Our target is a YceI family protein from Rahnella: MLRVFLFILSMSYASLSFSGTPEHYVINADRTTITLSWVMLSTHPSQANLSQVSGDAFLDHQQNMQNHIDVRIPVSSLEASNLLLTHQLKSSMFFDENRYPWVTFTSQKVTQSGNGQFKIFGMLTIKNIQRPVVLDAVMNDASAKSLILHAHTAISRSAFAMDSLLSLVGDTINIDIDIAAQPYKA

Our starting design is a 66-residue minibinder: MSEEEKKRKKFIKILAKAVKKFIKKAKKKINELGENGEISKEQRKEMKKLLYSLGELAFVLLVRLE

The site is built largely from target loops, around Met40 to His44, Asn82, Phe94 and Ser164 to Val169, with a helical stretch supplying Leu84, Leu85 and Gln88. The binder lays two helices against it. Every structure and every verdict on binding here comes from computation, with no experiment behind it.

We begin with p.Val63Thr, which is predicted to bind better than the start. On the binder's second helix, valine rests against target Gln88, Met93, Phe94, Ser164 and Leu165. Threonine keeps Phe94 and Leu165 and hydrogen-bonds to Gln88, while binder Val60 loses its backbone bond to that residue. A hydroxyl on a valine-like shape probably suits this partly polar spot. This becomes the running best.

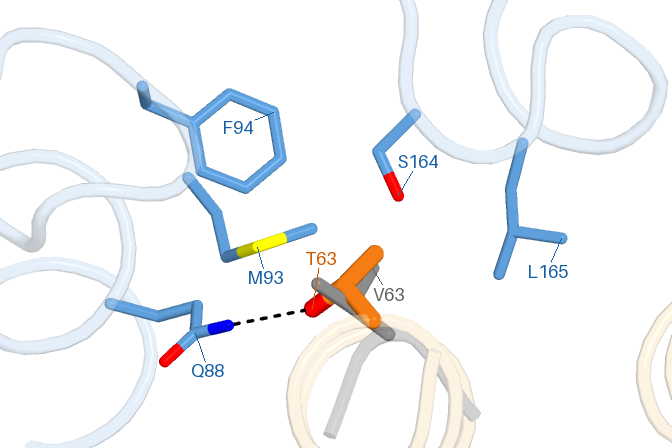
Here is p.Val63Thr, old side chain gray and new orange, with target Gln88, Met93, Phe94, Ser164 and Leu165 in blue. These views use one predicted model apiece and draw its polar contacts as dashes; the text counts only contacts that most of the models share.

With p.Lys27Glu/p.Ser53Gln/p.Leu57Tyr in place, predicted binding rises. Binder Leu57 only grazes target Leu84, whereas the larger tyrosine lies against both Leu84 and Asn82. On the first helix, Glu27 still touches target Thr43 but lacks lysine's bond to its backbone, and position 53 makes no lasting contact either way. The ring is a plausible contributor, though we cannot separate the swaps. All three carry forward.

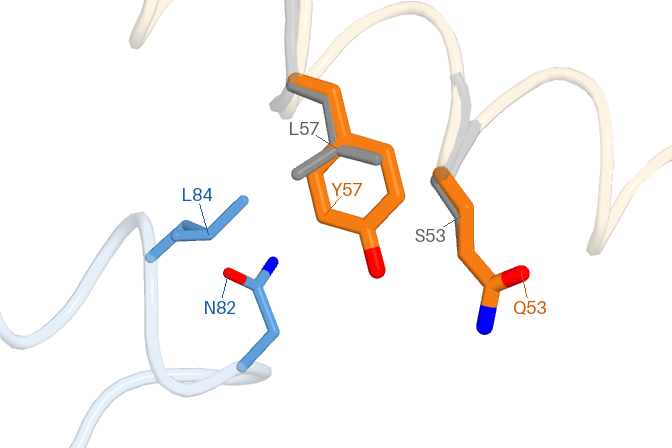
We see p.Leu57Tyr and p.Ser53Gln with target Asn82 and Leu84.

It would seem that p.Glu27Ser/p.Thr63Leu leaves predicted affinity lower. The short serine lets go of target Thr43. Leucine adds contact with target Met93 but cannot hydrogen-bond to Gln88, and binder Phe59 and Val60 lose target Phe94 and Gln88, respectively. Its bulk may be displacing its neighbours. We keep neither swap.

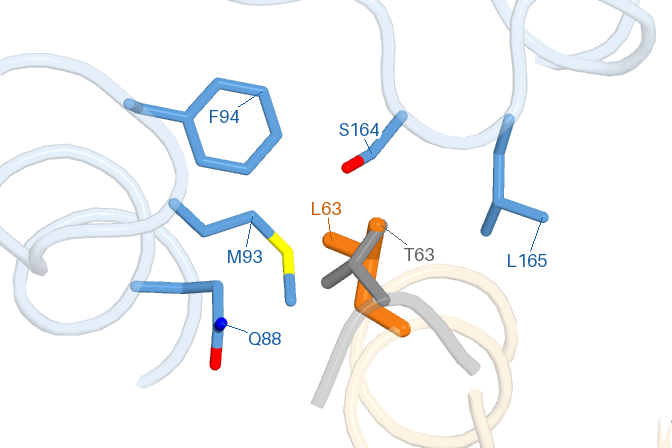
This is p.Thr63Leu among target Gln88, Met93, Phe94 and Leu165.

The p.Gly55Glu/p.Glu56Ser mutant shows improved binding in the prediction. In the second helix, Gly55 hardly reaches target Leu41. Glutamate there lies along target Met40, Leu41 and Ser42, hydrogen-bonding to the backbone of the latter two and to the Ser42 side chain. Next door, Ser56 gives up glutamate's bonds to target His44, Ser46 and Ser81, retains Asn82, and trades contact with Met40 for Leu85. A carboxylate may be more useful where it can grip the loop's backbone. Both swaps stay.

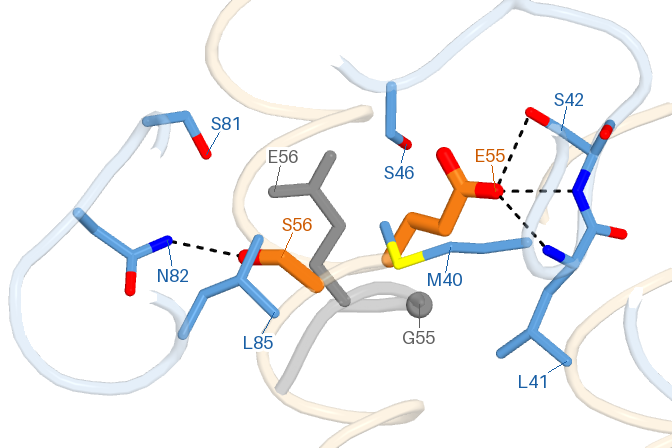
Here p.Gly55Glu and p.Glu56Ser appear with target Met40, Leu41, Ser42, Asn82 and Leu85.

Against the running best, p.Leu50Ala/p.Thr63Gln/p.Glu66Leu is predicted to be far worse. No reliable bound arrangement emerges, so we can read only the old contacts. Binder Leu50 has no regular partner, Thr63 bonds to target Gln88, and the terminal Glu66 bonds to target Ser164 and the Leu165 backbone. Glutamine may be too long for position 63, but the cause is unresolved. We drop all three.

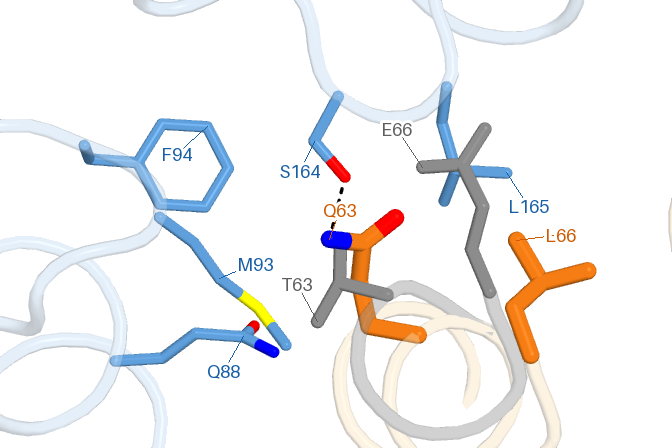
We see p.Thr63Gln and p.Glu66Leu with target Gln88, Phe94, Ser164 and Leu165.

With p.Ala16Thr/p.Phe59Leu/p.Glu66Gln in place, computed binding falls sharply. The binder can no longer be placed with confidence. Beforehand, its Ala16 touches target Leu168, its Glu66 bonds to the same loop, and its Phe59 sits among target Met40, Leu85, Phe94, Leu165 and Val169. Leucine might underfill that hydrophobic cluster, although the other swaps could also matter. The running best stands.

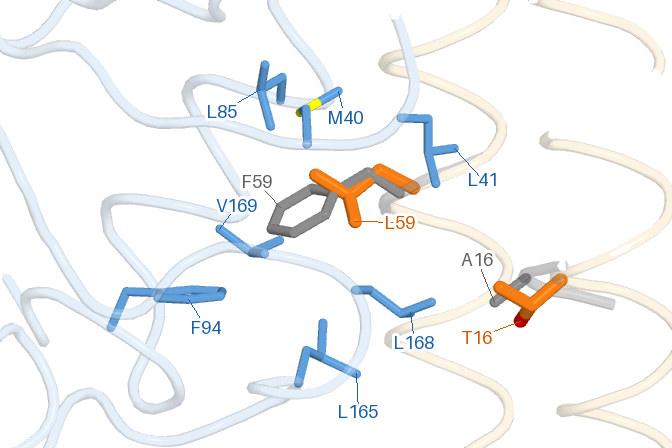
These are p.Phe59Leu and p.Ala16Thr with target Met40, Leu85, Phe94, Leu168 and Val169.

It appears that p.Val19Ala/p.Lys24Arg/p.Glu66Leu leaves modelled affinity higher. Binder Lys24 has no stable partner, but arginine, with its broad hydrogen-bonding head, reaches the backbone of target Leu41 and Ser42 and rests on Ser42 and Thr43. Ala19 loses a faint touch on target Leu41, which binder Ile23 now contacts. Leu66 sheds glutamate's hydrogen bonds but stays against target Leu165. That leucine was also in a much poorer mutant, which suggests its companions there were the trouble. All three swaps join the running best.

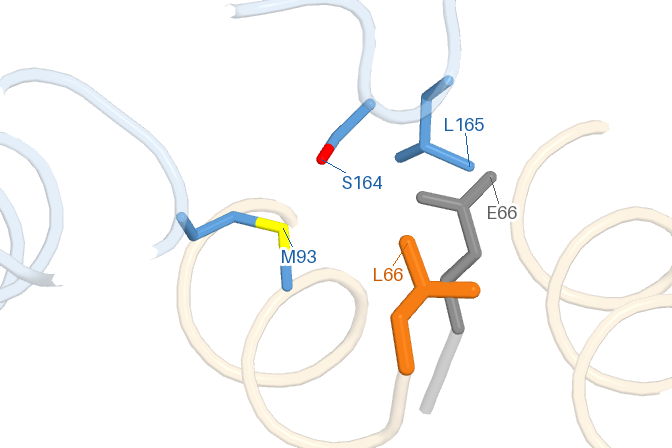
Here is p.Glu66Leu with target Met93, Ser164 and Leu165.

The p.Lys13Met/p.Ala16Gly/p.Gly34Tyr mutant shows essentially unchanged predicted binding. On the first helix, methionine settles onto target Leu168, which lysine only brushes. Gly16 loses alanine's contact with target Leu165, and position 34 remains unengaged. Small gains and losses may cancel, and nothing is carried forward.

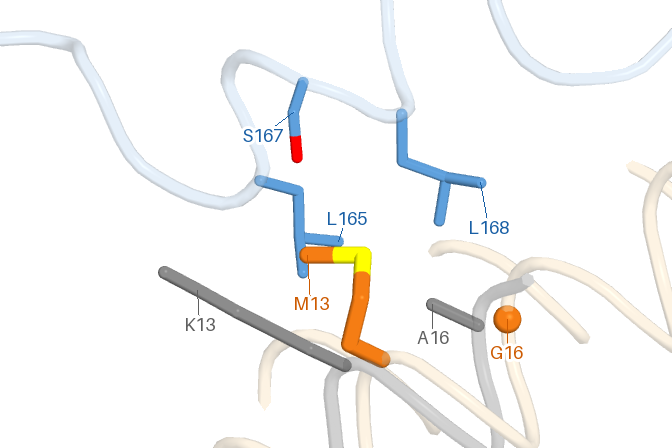
We see p.Lys13Met and p.Ala16Gly with target Leu165, Ser167 and Leu168.

Compared with the running best, p.Lys13Met/p.Gly34Tyr/p.Leu65Met is computed to be about equivalent. Binder Met13 again meets target Leu168, while binder Ala16, though retained, slips off target Leu165. Positions 34 and 65 have no persistent contact before or after. We leave these swaps behind.

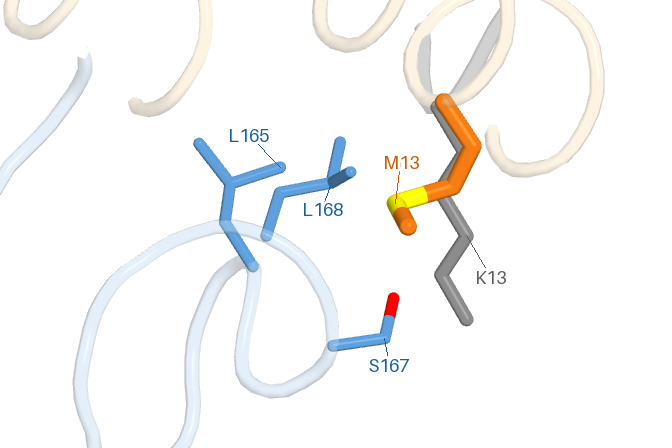
This is p.Lys13Met beside target Leu165, Ser167 and Leu168.

With p.Glu27Tyr/p.Ala58Trp/p.Val60Tyr in place, predicted binding drops steeply, and no trustworthy complex forms. In the running best, Glu27 now hydrogen-bonds to target Thr43 and the backbone of Thr43 and His44. Binder Ala58 skims target Leu41, and binder Val60 fits against target Leu84, Leu85 and Gln88. Large aromatics could crowd these close approaches while sacrificing the carboxylate's bonds. None is kept.

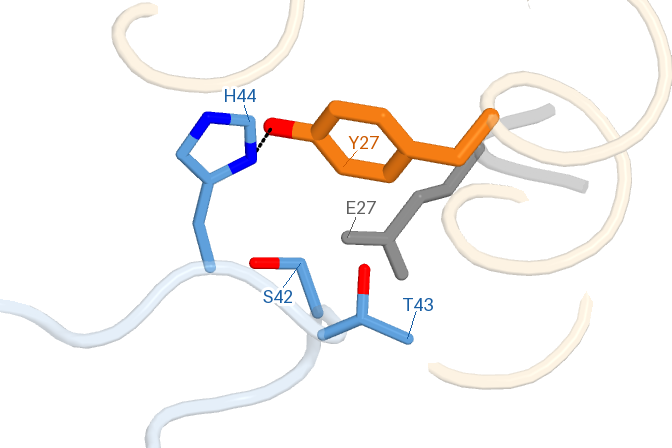
Here p.Glu27Tyr appears with target Ser42, Thr43 and His44.

It would seem that p.Lys13Met alone leaves expected affinity about where it was. Methionine replaces lysine's glancing touch with packing against target Leu165 and Leu168, but binder Ala16 loses Leu165. The extra hydrophobic contact apparently brings no net benefit, so lysine stays.

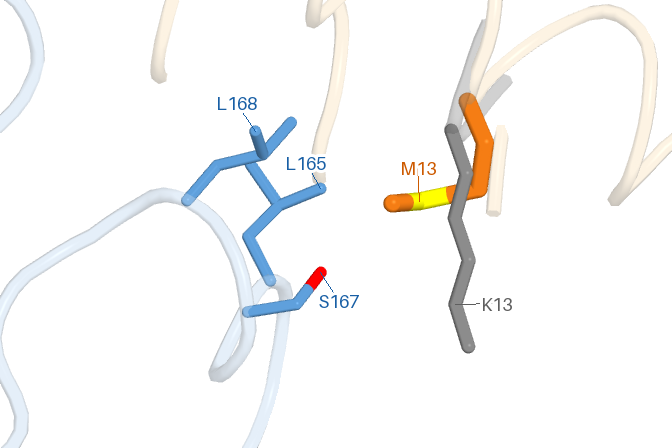
We see p.Lys13Met with target Leu165, Ser167 and Leu168.

The p.Tyr52Leu/p.Val60Arg mutant shows greatly reduced binding in the prediction, with no dependable placement on the target. Binder Tyr52 normally leans on target Ser42 and His44, which leucine may cover less well. Arginine at 60 would bring a long, charged side chain to where valine meets target Leu84 and Leu85. Either could be responsible, and we discard both.

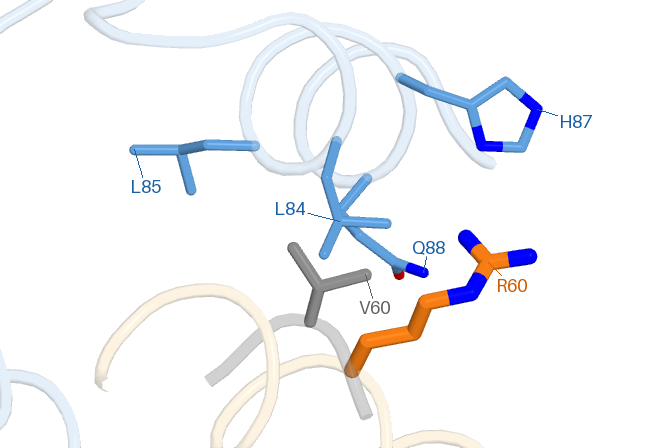
This is p.Val60Arg with target Leu84, Leu85, His87 and Gln88.

Set beside the running best, p.Glu3Lys/p.Ile12Val/p.Arg44His is predicted to be roughly equivalent. Binder positions 3 and 44 stay out of the interface, and position 12 goes from no regular contact to just grazing target Leu165. That probably explains why so little happens, even with altered charges. The running best is unchanged.

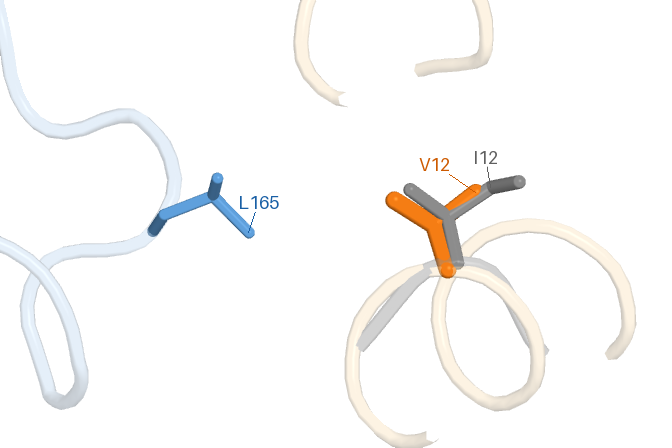
Here is p.Ile12Val near target Leu165.

With p.Ala16Leu/p.Tyr57Asn/p.Thr63Ser in place, modelled binding falls a long way. Leu16 adds target Leu168 to alanine's contact with Leu165, but Asn57 loses the ring's hold on target Asn82 and Leu84. Ser63 still bonds to target Gln88, yet without threonine's methyl it touches Met93 instead of Phe94. Binder Val60 also loses target Gln88, and binder Arg24 its bond to the target's Ser42 backbone. Lost packing is a likely cause, though no swap is isolated. We keep none.

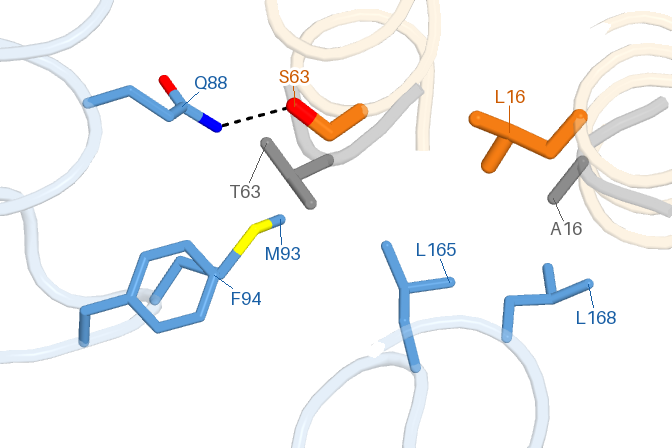
We see p.Thr63Ser and p.Ala16Leu with target Gln88, Met93, Phe94, Leu165 and Leu168.

It appears that p.Glu27Ser/p.Ser56Val/p.Phe59Tyr leaves predicted affinity far lower, with no credible bound structure to inspect. Serine at 27 is probably too short for glutamate's bonds to target Thr43 and His44, and valine at 56 lacks the hydroxyl to bond with target Asn82. Tyrosine at 59 could push a polar group among target Met40, Leu85, Phe94 and Val169. These swaps are dropped too.

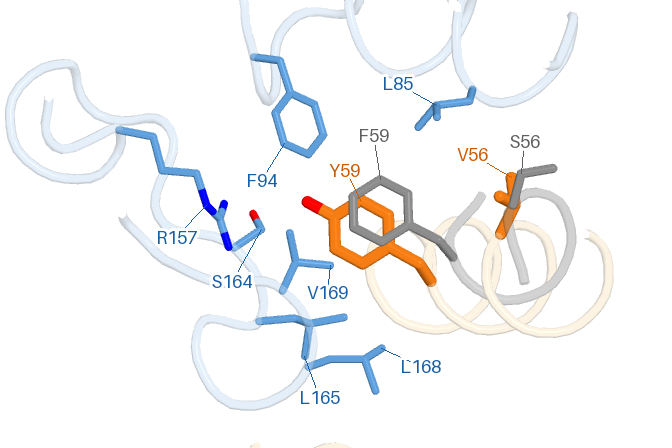
These are p.Phe59Tyr and p.Ser56Val with target Leu85, Phe94, Leu165 and Val169.

Our overall best therefore carries p.Val19Ala/p.Lys24Arg/p.Lys27Glu/p.Ser53Gln/p.Gly55Glu/p.Glu56Ser/p.Leu57Tyr/p.Val63Thr/p.Glu66Leu. It is predicted to bind far better than the start, through a confidently modelled interface.

Here is its sequence: MSEEEKKRKKFIKILAKAAKKFIRKAEKKINELGENGEISKEQRKEMKKLLYQLESYAFVLLTRLL

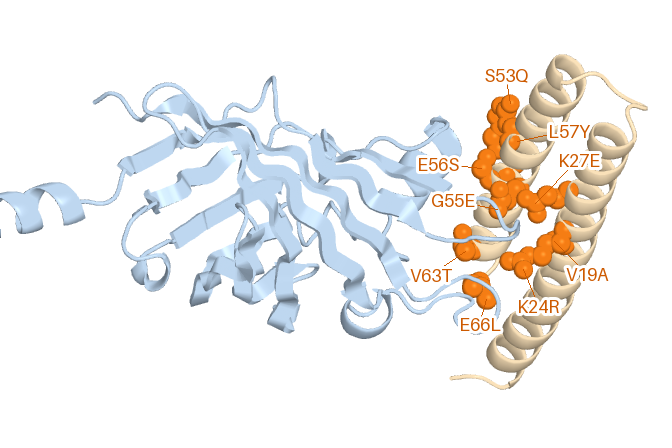
The whole final complex shows the target in pale blue and the binder in pale orange, with side chains that differ from the start as orange spheres.

So what does this target want? Along its Met40 to His44 loop, the predictions favor long polar side chains that can hydrogen-bond to backbone, as binder Arg24, Glu27 and Glu55 do, with Tyr52 packed alongside. On its hydrophobic surface, they favor binder Phe59 and a compact Val60. Near target Asn82, they favor a small hydrogen-bonding residue at binder position 56 and an aromatic at 57. Binder Thr63, bonding to target Gln88 while touching Phe94, is the only gain shown by a lone swap, so the other preferences remain inferences from groups.

The predictions are largely indifferent to the swaps tried at binder positions 3, 12, 13, 34, 44 and 65. They disfavor combinations that put bulk at 58 and 60 or charge at 60, shorten Glu27 or Tyr57, or replace Phe59 or Thr63, even with close chemical relatives.